# A nanobody against a Bradyrhizobium phage tail protein

The target is a phage tail protein from Bradyrhizobium, or possibly one domain of it.

Target sequence: MPVGEYVSPDGRLKFLVTCPDGDWTVGFDGFPWHTHGSILAELSGQDEISAVERFLADLIGNVSVIALTRISGELTSVWVTDDPQGALRDCRKYGQDDETVEFRLWNGTRVDI

Starting nanobody: EVQLVESGGGLVQPGRSLTLSCAASGFTFSKVIMGWYRQAPGKQRELVAAILGGSTEYADSVKGRFTISRDNAKNSIYLQMNSLRPEDTALYYCALDSSAGFAPDYRGASYWGQGTQVTVSS

Predicted complex (target, then binder):
């Protein structure tokens, strides 16, 4: 089962998979975005463990698009987006003046929007 | 076309209650995470509460006082706000999630409504 810490090939991101009190919880270490096995299960129609395994496989298999927000050059938010064009639009509309967003795959490959 | 329309805001005294409503159209309502966000002057939009099916998430500052609910037959979400405090004063927005998860602010949300003002003042 996938409980553990998963470090990206370039060493810059750490993804955490935990299951405190039976609540599958996943997210990037040091950043506030997270999701739950119950959420992933409801969205996909799979059971919780299969949904978490699928999410993790897509992430580490370089299918998922990772959004990274920097404020004054400092990385402040990391999350998985299914709408990178929308994320870019919202950063420009609602973000701070010195805020930027960029996109990558798990292996470090830049995703151009 | 996705449309979200918030209502139910107003001016209330501390300790009172309000219920906010968000009417949604233009998408499959039951298959998306929906959330309430708020923005006070000079601050970023912050997550207040989010819901998908029976699963909910709340900002720490509102736990135990606010309850999000969903009525799929009416394509609506609601926010019951009890024990209101002056720091709850903000423009409240309804939005859809595009991240399959939860963040404390606008990131990962999209398709915002116009907002409804809640003012808590003695």
């Amino acid at each position: 089962m996938p409980v553990g810490e998963y470090v990206s090939p370039d060493g810059r991101l750490k993804f955490l998979v935990t299951c405190p009190d039976g609540d599958w919880t996943v997210g990037f270490d040091g950043f506030p975005w997270h999701t739950h096995g119950s959420i992933l299960a409801e969205l996909s129609g799979q059971d919780e463990i299969s949904a978490v395994e699928r999410f993790l496989a897509d992430l580490i298999g370089n299918v998922s698009v990772i959004a990274l927000t920097r404020i004054s050059g400092e990385l402040t938010s990391v999350w998985v987006t299914d709408d990178p064009q929308g994320a870019l639009r919202d950063c420009r509309k609602y973000g701070q003046d010195d805020e930027t967003v960029e996109f990558r795959l798990w292996n470090g490959t830049r995703v151009d929007i | 076309e996705v449309q979200l329309v918030e209502s139910g805001g107003g001016l209330v005294q501390p300790g009172r209650s309000l219920t906010l409503s968000c009417a949604a159209s233009g998408f499959t309502f039951s298959k998306v995470i929906m959330g309430w966000y708020r923005q006070a002057p000079g601050k970023q939009r912050e997550l207040v509460a989010a819901i998908l099916g029976g699963s909910t998430e709340y900002a720490d500052s509102v736990k135990g006082r606010f309850t999000i609910s969903r009525d799929n037959a009416k394509n609506s979400i609601y926010l019951q706000m009890n024990s209101l405090r002056p720091e709850d004063t903000a423009l409240y927005y309804c939005a859809l999630d595009s991240s399959a998860g939860f963040a404390p602010d606008y990131r990962g949300a999209s398709y915002w409504g116009q907002g409804t003002q809640v003012t808590v003042s003695s």

One side of the site spans target P32 to L43, a stretch that runs from a loop through a strand into a helix. The other includes target W79, D82, Y94 and E99. Numbering is sequential along each chain and follows no antibody scheme. Residues not identified as the target's belong to the nanobody.

All structures and outcomes here are computed rather than measured, with each effect drawn from a comparison of predicted interfaces.

## CDR3 and CDR2 across the site

The first design combines G101Q and G108Y in CDR3. G101 lightly brushes target W33, H34 and T35, while G108 grazes target W79. Predicted affinity decreases sharply. The nanobody can no longer be placed with confidence, perhaps because one or both sites need glycine's small size or flexibility.

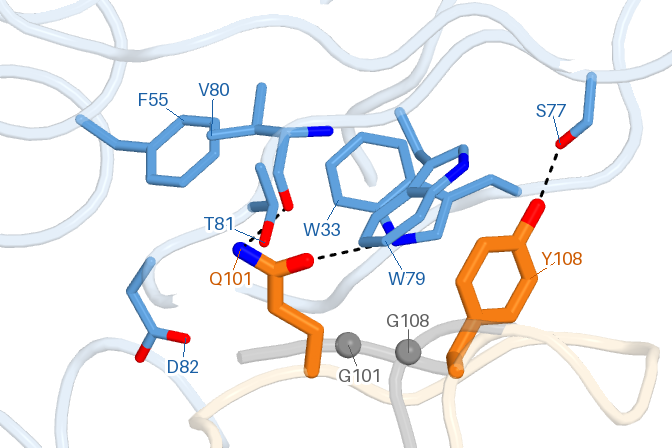
G101Q and G108Y near target W33, W79 and D82, with old residues in gray, new side chains in orange and target residues in blue. Each close-up shows one of several predicted models, with close polar atoms joined by dashes; some don't hold up in repeat predictions, and the text doesn't count them.

Next, G53D in CDR2 joins S99R and R107N in CDR3. G53 skims target E42, and S99 rests against target W33 and hydrogen-bonds to it. R107 lies on target T69 and W79 and forms a salt bridge with target E99. The set is computed to be highly unfavorable. No reliable complex emerges; possible causes include the missing salt bridge, crowding at 99 and an acid placed near target E42.

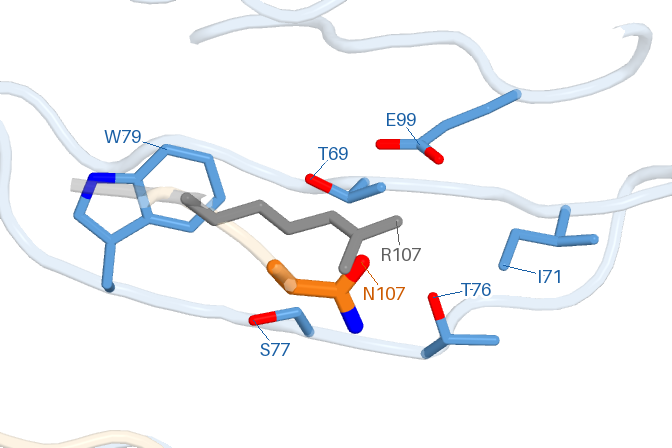
R107N beside target T69, W79 and E99.

S55G and E57K alter two hydrogen-bonding residues of CDR2: S55 bonds to target S38, and E57 to target H34 and H36. Together they are predicted to weaken binding greatly. The binding mode becomes uncertain, plausibly because glycine lacks the hydroxyl and lysine reverses the charge beside the histidines.

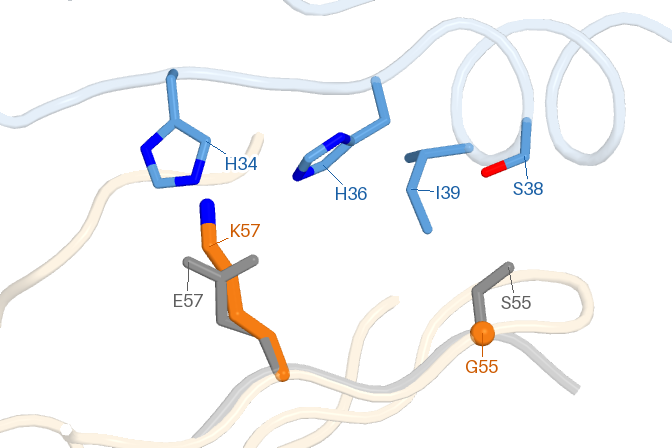
S55G and E57K, overlaid on the earlier pose, near target H34, H36 and S38.

## CDR1 and the aromatic residues of CDR3

In CDR1, K31M replaces a lysine that only just reaches target L43. Predicted affinity falls steeply. M31 grazes target E42 and L43, and S99 gains contact with target W79, which does not explain the drop. The lysine's charge may complement this acidic target.

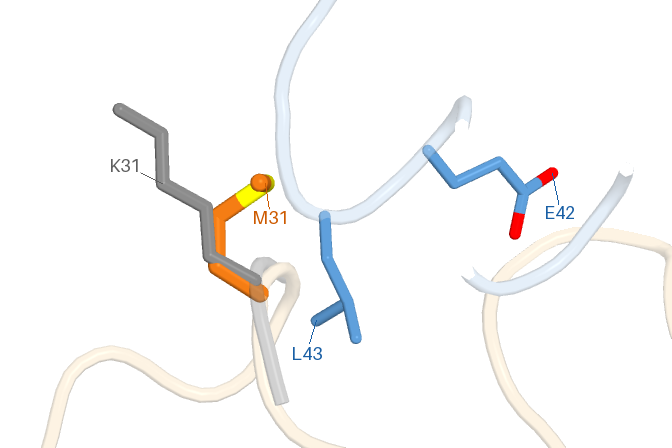
K31M next to target E42 and L43.

The next design pairs Y106F with A109H. Y106 nestles against target D90, C91, Y94 and G95 and hydrogen-bonds to target E99, whereas A109 has marginal contact with target D90. The pair is predicted to diminish binding severely. F106 keeps only a faint touch on target Y94 and H109 stays marginal, and new contacts from Q44, S55 and D105 do not compensate. The tyrosine hydroxyl probably holds the ring in place, though its effect is not isolated.

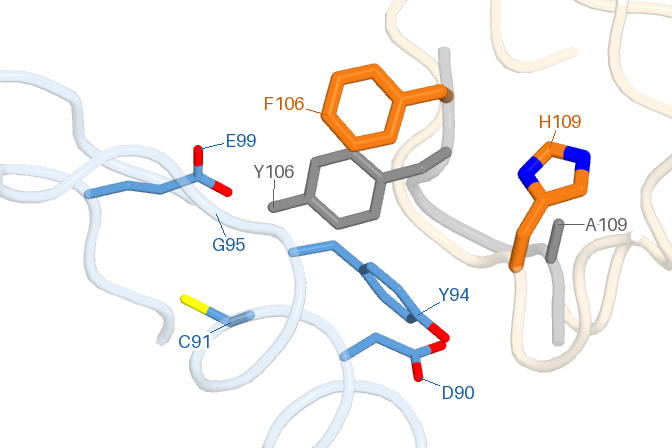
Y106F and A109H with target D90, Y94 and E99.

F102R changes a residue whose ring lies against target H36 and I39 and whose backbone pairs with that of target H34. This swap is computed to be strongly unfavorable. No dependable pose results, suggesting that the patch around target I39 tolerates a long, charged side chain poorly.

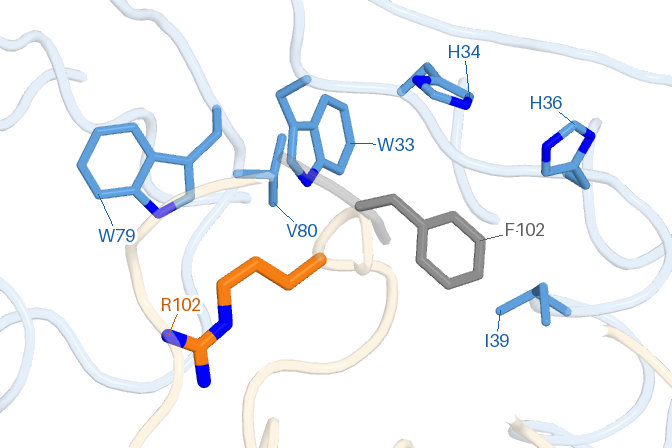
F102R, overlaid on the earlier pose, near target H34, H36 and I39.

I33V, F102N and S110H come together. I33 shares target I39 with F102, and S110 brushes target D90. Predicted affinity decreases by a wide margin, and the nanobody's placement is again uncertain. A need for a nonpolar residue at 102 would fit both this design and F102R, although the other swaps may contribute.

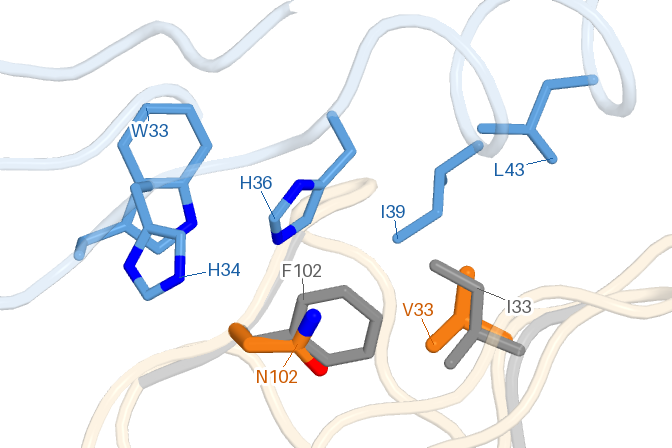
F102N and I33V around target H36, I39 and L43.

## The serines facing target W33 and S38

S99F puts a ring in place of the serine that hydrogen-bonds to target W33. It is predicted to weaken binding. F99 reaches target W33, F55, V80, T81 and D82, but the serine's hydrogen bond disappears, as does the backbone pairing of S98 with target D82. The added bulk seems to shift the loop at a cost the extra packing cannot repay.

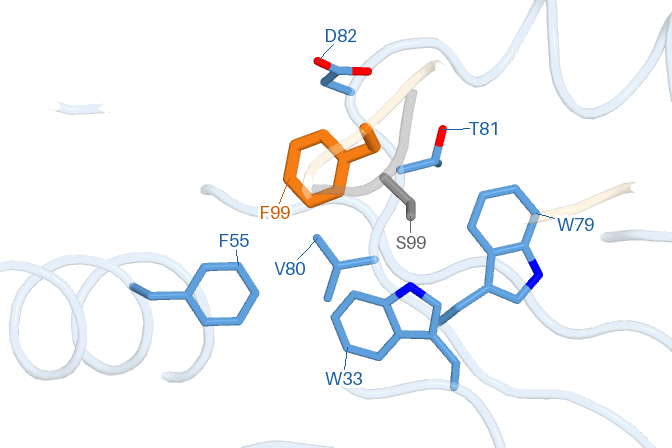
S99F among target W33, F55, V80 and D82.

S55I replaces the CDR2 serine that bonds to target S38. Predicted affinity increases, making this the best design so far, and I55 is carried forward. Isoleucine gives up the hydrogen bond and settles against target S38 and I39. Covering the helix with a nonpolar group is likely worth more than a bond that water can also supply.

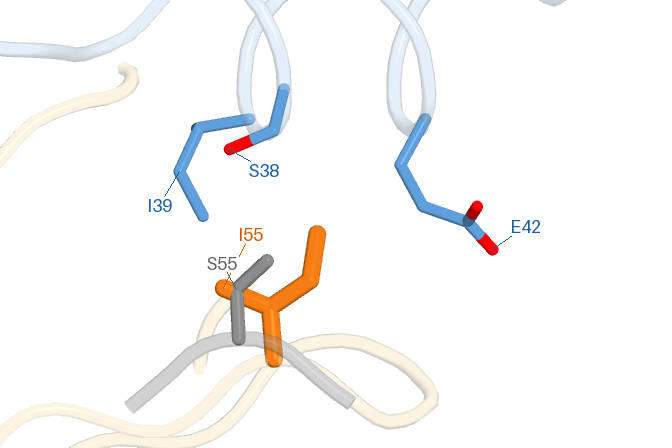
S55I beside target S38, I39 and E42.

## Around target W79 and I39

Y106T and R107N change both residues that bond to target E99, one lying on target Y94 and the other on target W79. The design is computed to be far less favorable than the best design so far. N107 hydrogen-bonds to target T69, S77 and W79, but T106 has no stable contact, and I33, R45 and W112 each lose an interaction. The shorter side chains apparently cannot reach target E99.

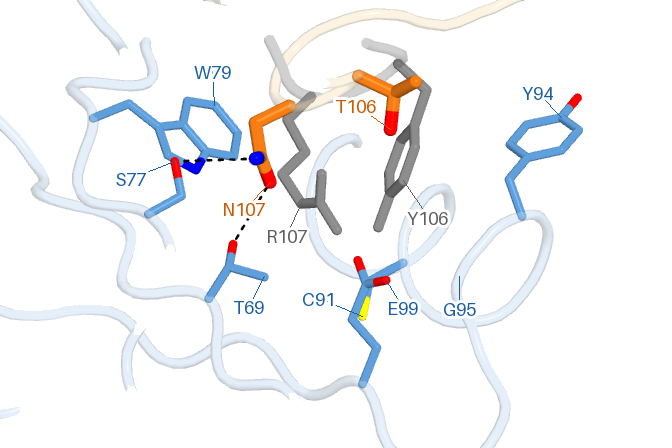
Y106T and R107N with target T69, W79, Y94 and E99.

Another design combines L52H and G101N. L52 in CDR2 covers target I39, E42 and L43, while G101 skims target W33 to T35. A large decrease in predicted affinity follows. H52 loses target L43. N101 meets target W33 and bonds to the backbone of target V80, but S98 and S99 lose their hydrogen bonds. Poorer helix coverage, a displaced CDR3 or both could be responsible.

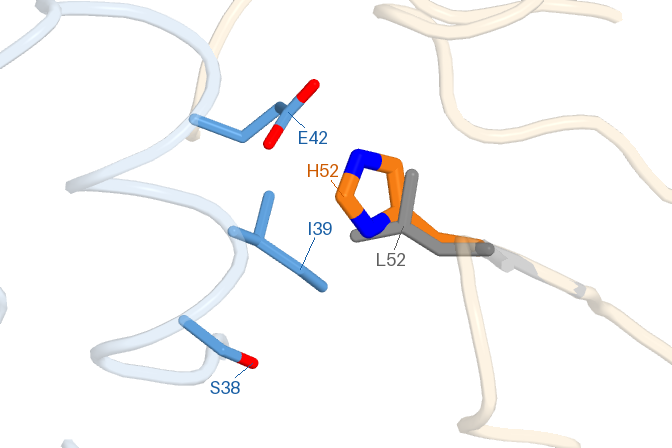
L52H near target S38, I39 and E42, with the earlier binder overlaid on the new pose.

F102I, A103N and P104D rewrite a stretch of CDR3. F102 sits on target H36 and I39, A103 now only grazes target W33, and P104 touches target P32. The trio is predicted to strengthen binding, and all three swaps are kept. I102 retains the backbone pairing with target H34 and lies against target H34 and I39. N103 rests on target W33, D104 stays on target P32, and framework Q44 gains a hydrogen bond to target E99. Position 102 evidently need not be aromatic, but no single swap can be credited.

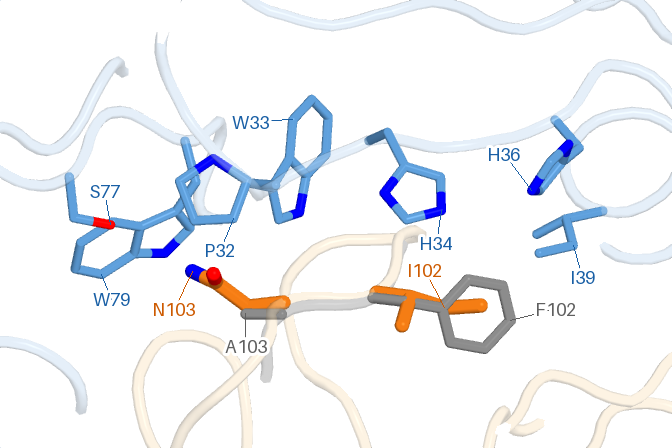
F102I and A103N alongside target W33, H34 and I39.

## Between target L43 and D82

The next swaps are L52M, S98R and G101N. L52 covers the target helix, S98 pairs its backbone with target D82, and G101 lies loosely by target W33. The combination is predicted to diminish binding greatly. M52 keeps the leucine's partners and N101 bonds to target W33, but R98 has no lasting contact and S99 lets go of that tryptophan. Both designs with G101N lose the bonds at 98 and 99, hinting that asparagine displaces its neighbors.

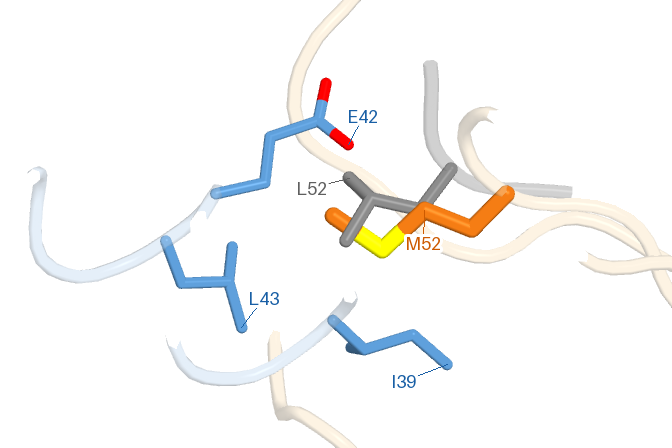
L52M against target I39, E42 and L43.

F29A in CDR1 accompanies A100R in CDR3. F29 has no persistent target contact, and A100 makes a backbone hydrogen bond to target T35. These swaps are predicted to boost binding, and both join the best design so far. R100 keeps that bond, extends along target L43 and F55, and forms a salt bridge with target D82. A29 remains out of contact, so arginine's nonpolar stem and charged tip are the likelier explanation, though neither swap is tested alone.

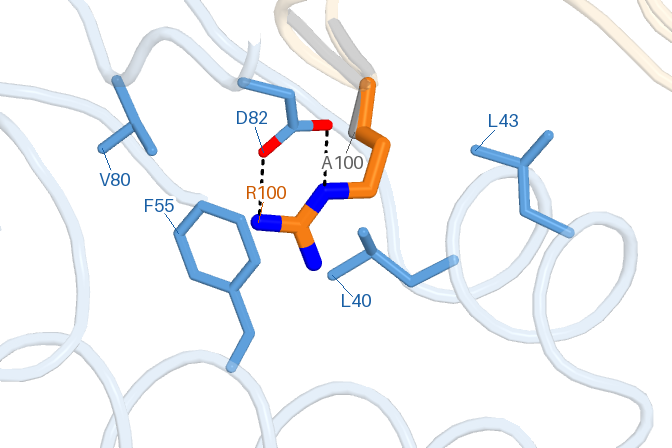
A100R with target L43, F55 and D82.

## Side-chain shape in CDR3 and CDR2

I102L and Y106L replace the isoleucine on target H34 and I39 and the tyrosine spanning target D90, Y94 and E99. Predicted affinity drops sharply. L102 preserves the backbone pairing and its contact with target I39, but L106 finds no steady partner, and D104 leaves target P32. As with phenylalanine and threonine at 106, the loss suggests that both ring and hydroxyl matter.

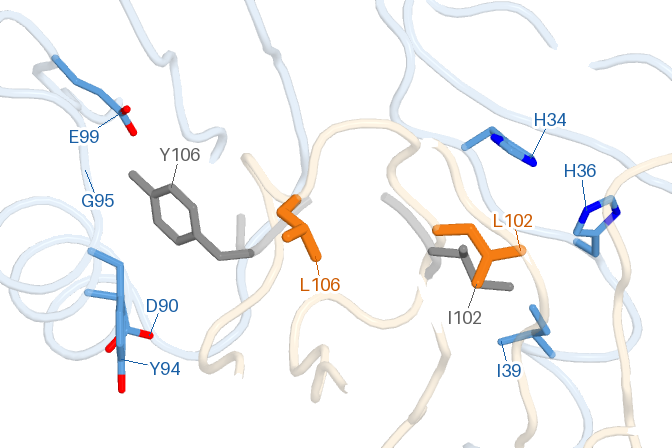
I102L and Y106L near target H34, I39, Y94 and E99.

S99L removes the serine hydroxyl that bonds to target W33. The swap is computed to be unfavorable. L99 contacts target W79 and T81 instead, and S98 loses its backbone pairing with target D82. This echoes S99F and suggests that larger side chains here pull the loop out of position.

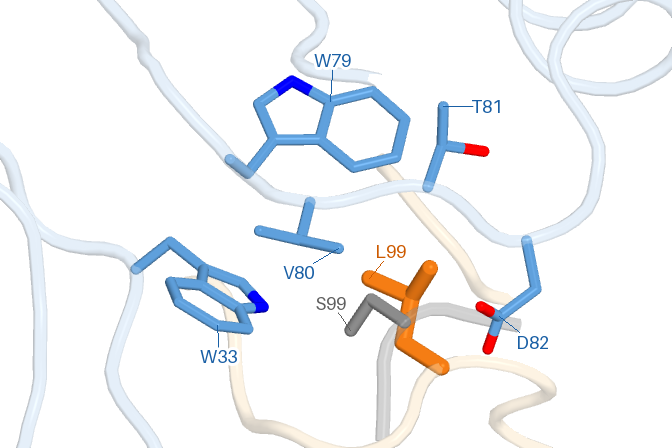
S99L among target W33, W79, T81 and D82.

L52E and G108L change the leucine on target I39, E42 and L43 and the glycine grazing target W79. The pair is predicted to weaken binding drastically, and no trustworthy pose is found. Glutamate may be repelled by target E42, while leucine at 108, like tyrosine earlier, may not fit.

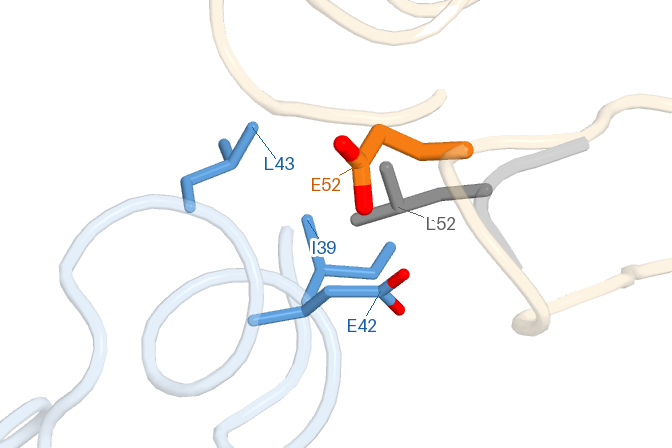
L52E facing target I39, E42 and L43.

## The whole interface

The best design overall carries F29A, S55I, A100R, F102I, A103N and P104D. Its interface is modelled with confidence, and its predicted affinity is far above that of the start.

Final sequence: EVQLVESGGGLVQPGRSLTLSCAASGFTASKVIMGWYRQAPGKQRELVAAILGGITEYADSVKGRFTISRDNAKNSIYLQMNSLRPEDTALYYCALDSSRGINDDYRGASYWGQGTQVTVSS

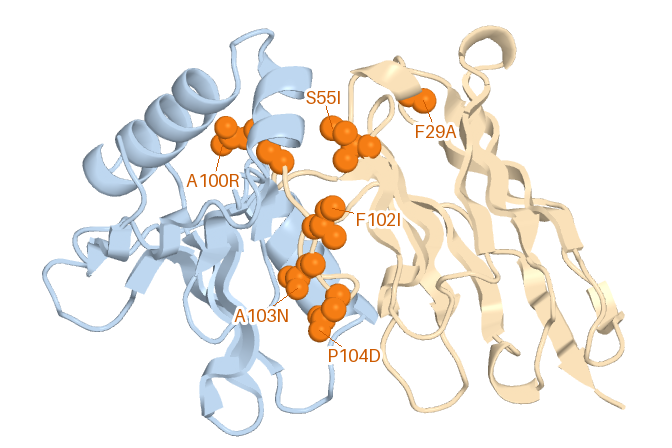
The final complex, with the target in pale blue, the nanobody in pale orange and the changed side chains as orange spheres.

The predictions favor nonpolar side chains around target I39, supplied by I33, L52, I55 and I102, with E57 bonding to target H34 and H36. They favor arginines that both pack and pair with an acid: R100 with target D82, and R107 with target E99. Tyrosine suits position 106, with its ring by target Y94 and its hydroxyl at target E99. Small residues at 99 and 101 appear to preserve the backbone bond between S98 and target D82.

The changes to avoid are charged or polar side chains at 52 and 102, bulk at 99, 101 and 108, and loss of K31, Y106 or R107, though several of these cautions rest on combined swaps. Extra contacts are generally not predicted to help when they cost CDR3 its existing hydrogen bonds.